Client: The target is the ribonuclease P protein component from Bacillota.

Target sequence: MQKQFRLKKRAAFAYVYRKGEKASARDLLLLSAKSKEGLKIGLSVSKKVGNAVTRNRVKRLLREAIKPLTDRIDDGFMYVIVAYPSIAEKDFFSVSKSVEQAFSRAGKLK

Starting minibinder: GEKRPLFRVRIEDDGLDFTFFIFEEDGDYDAYVLKDGKLIEVESNIQDEEDDDDPDRRIYFILIIVRDPETGEKRYFVFVLER

Consultant: All structures and binding effects here are computed predictions, with no experiment behind them.

Client: Does the binder mutation D52E weaken or strengthen the association with the target?

Consultant: It is predicted to do neither. In a binder loop, D52 forms a salt bridge with target R10. The longer glutamate keeps that bridge and also rests against the arginine, so either acid seems to serve. D52 stays.

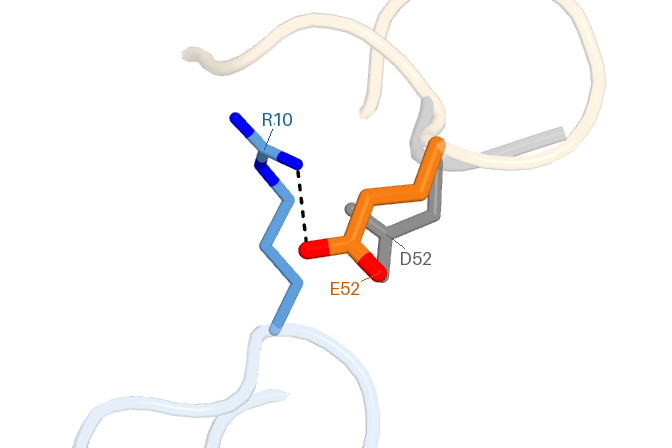
D52E beside target R10, with the old side chain gray, the new one orange and the target blue. Throughout, dashed lines are the polar contacts of just the one model drawn; a bond that most other predictions lack is treated as absent in the text.

Client: True or false: F61Q strengthens binding.

Consultant: False; predicted binding gets much weaker. F61, on binder strand 6, lies against F13, A14 and Y17 of a target helix. With glutamine, the binder has no reliable placement, probably because a polar amide cannot replace the ring on that hydrophobic patch.

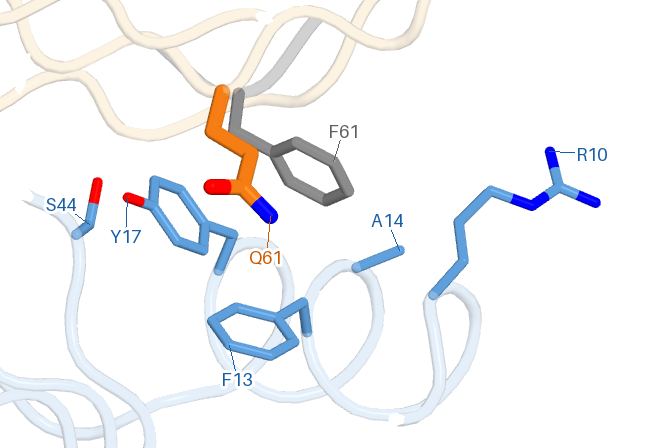
F61Q with target R10, F13, A14, Y17 and S44.

Client: What's V78A likely to do to binding?

Consultant: Likely diminish it. On binder strand 7, V78 touches target Y17, K22 and L31, whereas alanine reaches only L31. A hydrogen bond appears between binder S44 and target K48, but apparently does not make up for the lost packing.

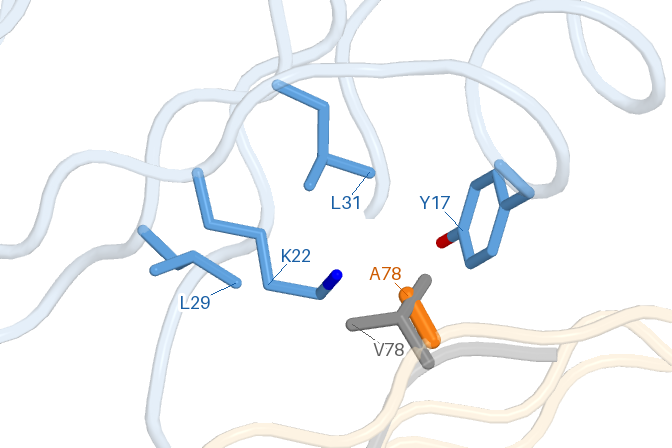
V78A with target Y17, K22, L29 and L31.

Client: I wonder whether Y29L, F61H and E82Q together make this a weaker binder.

Consultant: Yes, far weaker in the prediction, with no dependable bound arrangement. Beforehand, binder Y29 makes a backbone hydrogen bond to target K48, binder E82 grazes target R18, and F61 covers the helical patch. Another polar replacement for F61 is a plausible cause, though this step cannot separate the three.

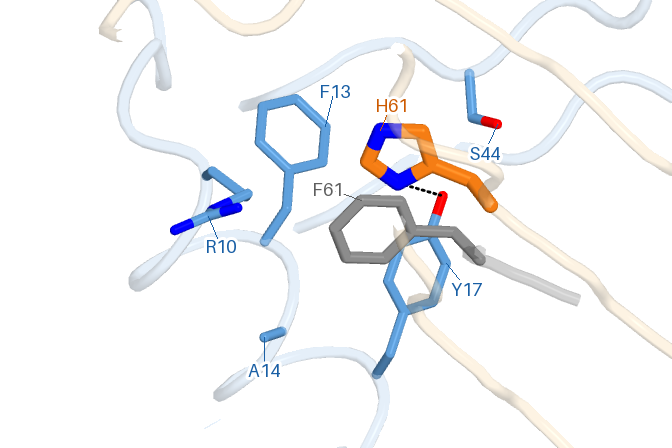
F61H with target R10, F13, A14, Y17 and S44.

Client: Does Y76F weaken the interaction?

Consultant: No, the modeled interaction tightens. Y76, on binder strand 7, sits against target K22, S24, L29 and Y84 and hydrogen bonds to S24. Phenylalanine gives up that bond and, in this model, the K22 contact, but keeps the other packing. The hydroxyl may cost more to remove from water than its bond repays. Y76F enters the working design.

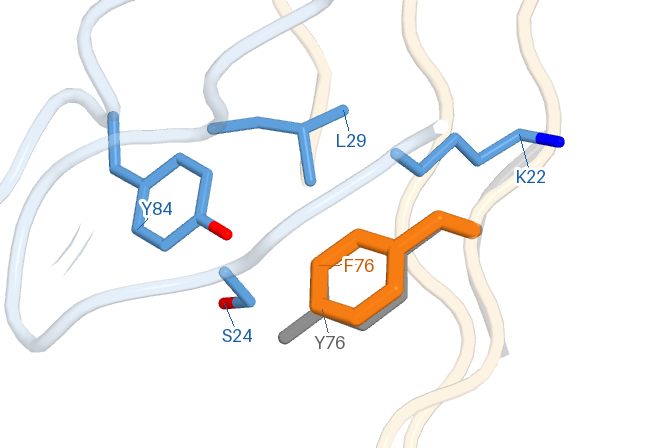
Y76F with target K22, S24, L29 and Y84.

Client: With F76 in place, does V78A weaken or strengthen the association?

Consultant: It is predicted to weaken it greatly. Valine's packing against target Y17, K22 and L31 dwindles to glancing contact with Y17 and K22. Binder Q47 gains a hydrogen bond to target S44, and binder V80 meets target A14, yet alanine again looks too small for this site.

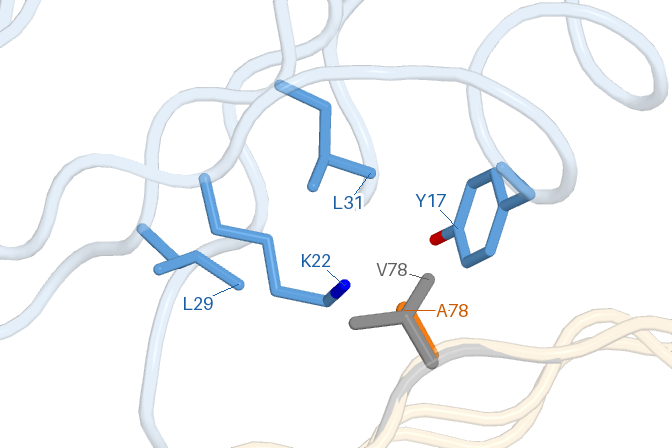
V78A beside target Y17, K22, L29 and L31.

Client: True or false: E43W strengthens binding.

Consultant: False; computed binding falls sharply. E43, in a binder loop, leans on target P85, while tryptophan finds no lasting contact. The bulky ring may fit this loop poorly, but the lost contact alone hardly explains so large a drop.

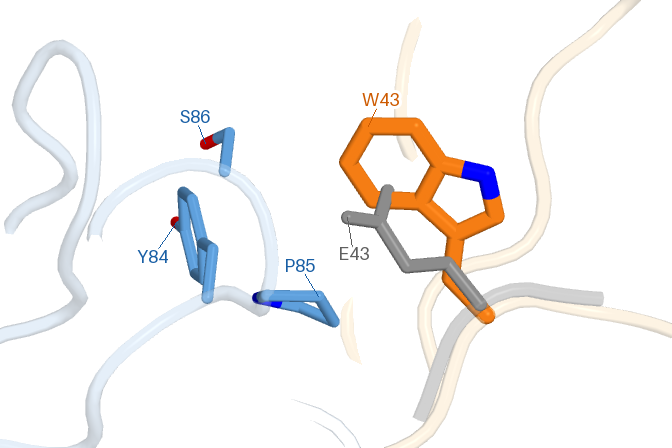
E43W with target Y84, P85 and S86.

Client: What's N45Q likely to do?

Consultant: Likely diminish binding. N45, on binder strand 5, hydrogen bonds to the backbone of target S44 and A83 and to that serine's side chain. Glutamine still packs against target S46 and V82, but of those bonds keeps only the one to the S44 backbone. Its extra methylene probably pushes the amide out of position. Binder E43 also leaves target P85, while binder S44 gains a bond to target K48.

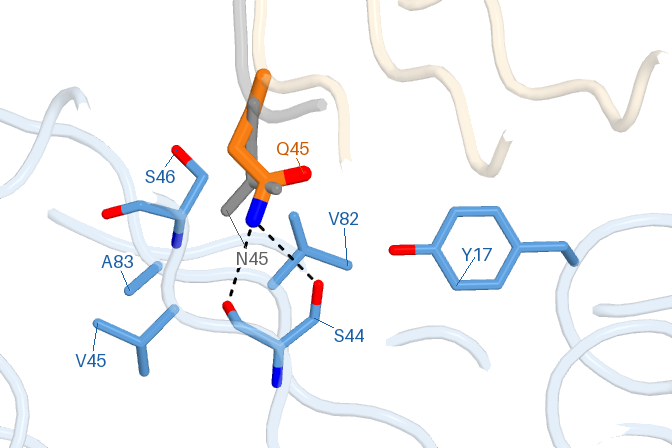
N45Q with target S44, S46, V82 and A83.

Client: Could you tell me whether D48S makes this a weaker binder?

Consultant: Not weaker; predicted to be stronger, in fact. Neither aspartate nor serine at this position on binder strand 5 holds a steady contact with the target, so the contacts do not explain the gain. The working design now carries Y76F and D48S.

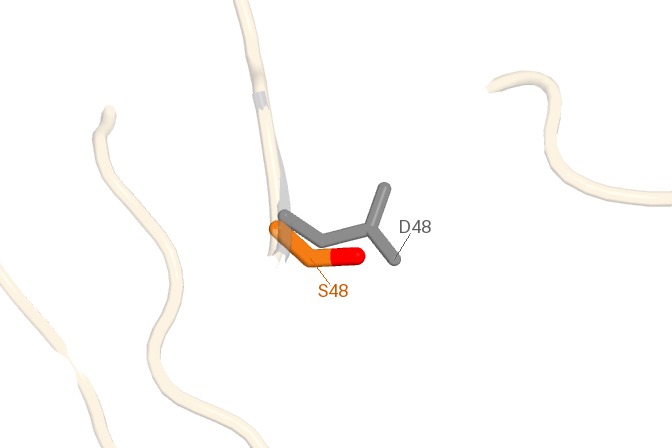
D48S, with no target residue near enough to draw.

Client: Do E43R, E49R and I62V together weaken the interaction?

Consultant: No, the modeled interaction is essentially unaffected. Binder R43 trades packing on target P85 for a light touch on Y84 and S86. On strand 5, binder R49 keeps contact with target R10, adds F13 and hydrogen bonds to the K8 backbone. Binder position 62 skims target Y17 either way. Elsewhere, binder G27 gains a backbone bond to target K47, and binder D52 settles against target R10. Gains and losses may cancel, and none of these mutations is kept.

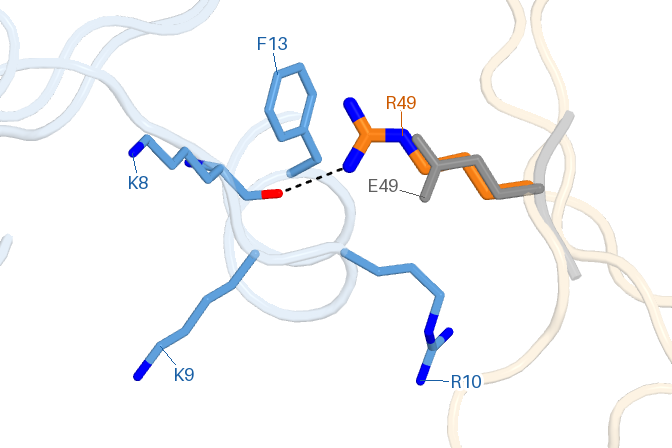
E49R with target K8, K9, R10 and F13.

Client: Does combining N45L, I65F and V78E weaken or strengthen the association?

Consultant: It weakens it severely in the prediction, leaving no trustworthy pose. Leucine cannot make the side-chain hydrogen bonds of binder N45, phenylalanine adds bulk where binder I65 meets target Y84, and glutamate puts a charge where binder V78 fits against target Y17, K22 and L31. Any of these could contribute.

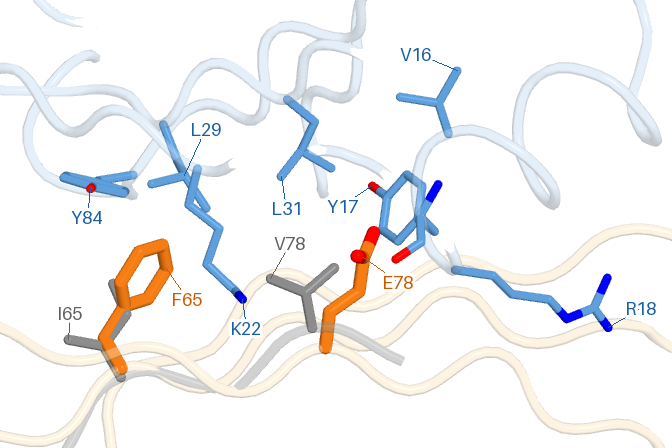
V78E and I65F overlaid on the earlier design's pose, near target Y17, K22, L29, L31 and Y84.

Client: True or false: E25R, V42A and Q47M together strengthen binding.

Consultant: True, predicted binding improves. On binder strand 5, Q47 rests on target S46, and methionine reaches V45 as well, which may suit its flexible, nonpolar side chain. Binder G27 and Y29 gain backbone hydrogen bonds to target K47 and K48 respectively, and binder D28 packs against K47. Binder position 42 has no stable contact before or after, while R25 brings a like charge near target K48, hardly an obvious help. No single mutation can take the credit, and all three join the working design.

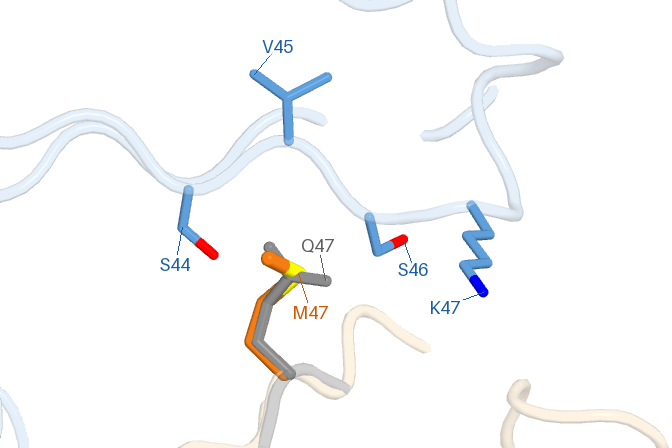
Q47M with target S44, V45, S46 and K47.

Client: What's D28I likely to do to binding?

Consultant: Likely nothing. D28, on binder strand 3, lies against target K47, whereas isoleucine only brushes K47 and K48. The backbone bonds from binder G27 and Y29 disappear, as does the packing of binder N45 on target S46. Those contacts appear dispensable here, but the working design keeps D28.

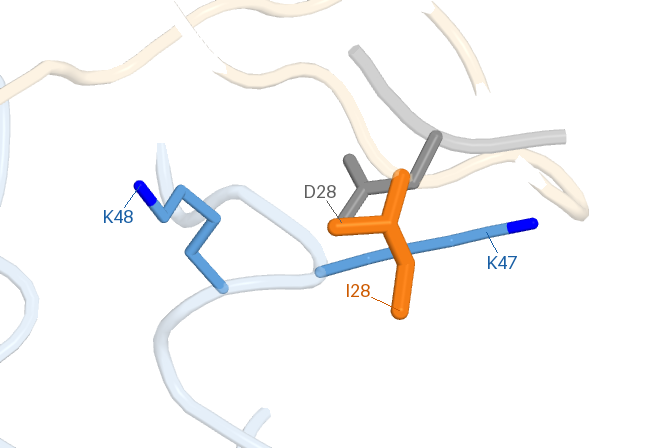
D28I with target K47 and K48.

Client: I wonder if D28E, I59L and F79D together make the binder weaker.

Consultant: Yes, a weaker binder is expected. E28 still touches target K47, and binder position 79 remains marginal, grazing target Y17 and now R18. Binder positions 59 and 61 both lose target R10, and the G27 and Y29 backbone bonds go. New packing of binder M47 on target S44 and binder V80 on target A14 seems not to compensate. Aspartate is also a poor strand former and might unsettle strand 7, but the cause is not isolated.

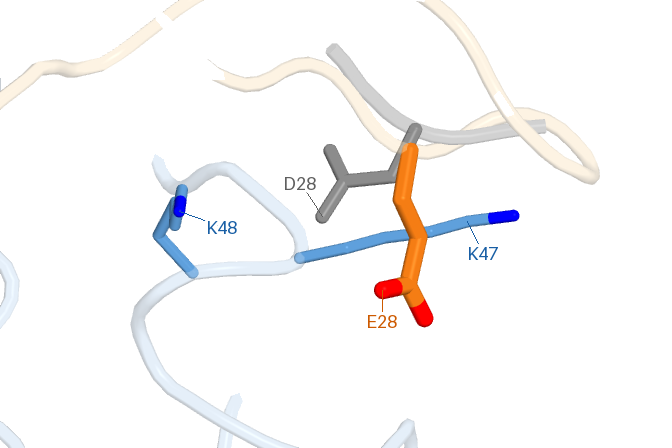
D28E with target K47 and K48.

Client: Do S44H, I62F and F79L in the binder weaken the interaction?

Consultant: Yes, the predicted interaction weakens greatly, and no convincing complex emerges. Originally, binder S44 only skirts target S46, K48 and P85, while binder I62 and F79 scarcely reach target Y17. Such faint contacts do not explain the loss; the mutations may instead disturb the binder's own packing.

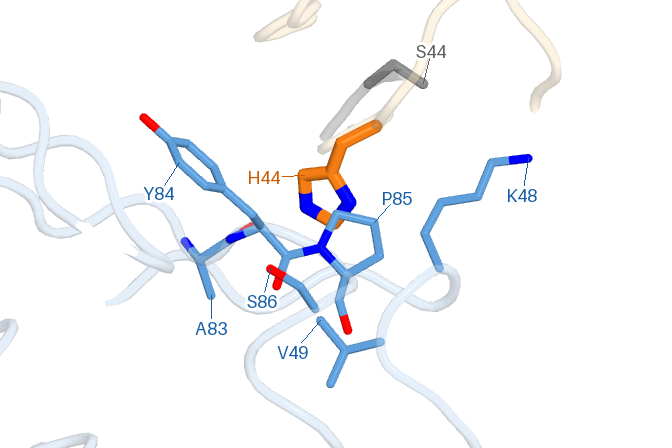
Binder S44H overlaid on the earlier design's pose, near target K48, V49, A83, Y84, P85 and S86.

Client: Does Y29W weaken or strengthen the association?

Consultant: It is computed to weaken it by a wide margin. On binder strand 3, tryptophan keeps tyrosine's backbone hydrogen bond to target K48, but binder E41 loses its salt bridge to that lysine. The larger ring may shift the neighboring structure, though that is only an inference.

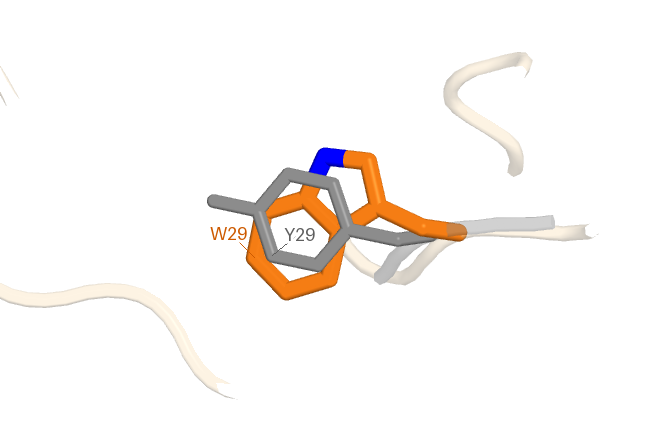
Y29W, with no target residue close enough to show.

Client: True or false: I62V alone strengthens binding.

Consultant: False; predicted binding is essentially unchanged. Both side chains, on binder strand 6, make only slight contact with target Y17. Both are also branched and well suited to a strand, so trimming a carbon probably matters little. I62 stays.

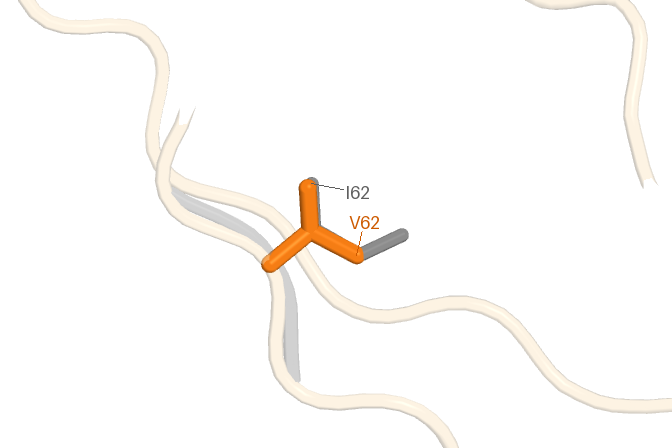
I62V, with no target residue within drawing range.

Client: Which design comes out best overall?

Consultant: The working design with E25R, V42A, Q47M, D48S and Y76F. It is predicted to bind far better than the start, and its interface is modeled with confidence.

Final sequence: GEKRPLFRVRIEDDGLDFTFFIFERDGDYDAYVLKDGKLIEAESNIMSEEDDDDPDRRIYFILIIVRDPETGEKRFFVFVLER

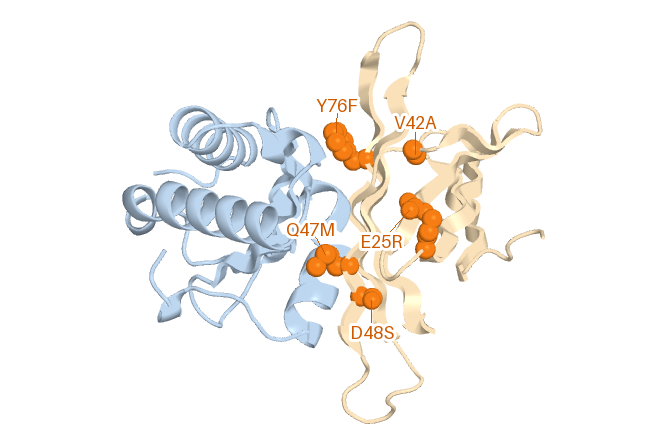
The whole final complex, with the target pale blue, the binder pale orange and the side chains that differ from the start as orange spheres.

Client: What does this target want from a binder?

Consultant: The predictions favor a hydrophobic face on binder strands 6 and 7. That means aromatic F61 against target F13, A14 and Y17, valine at 78 against target Y17, K22 and L31, and phenylalanine over tyrosine at 76, beside target L29 and Y84. Binder L63, I65 and V80 complete the face, though none is varied alone.

On strand 5, they favor the short amide of N45, bonded to target S44 and A83, and serine over aspartate at binder position 48. Methionine at 47 is supported only as part of a group. Around the edge, binder acids meet the target's positive charges: D30 and E41 pair with K48, D51 and D52 with R10, and E82 with R18. Either acid serves at 52.

They disfavor making F61 polar, shrinking V78, lengthening N45, and placing tryptophan at binder position 29 or 43. They also suggest caution in changing several lightly contacting residues at once, since a position can matter even when it hardly meets the target.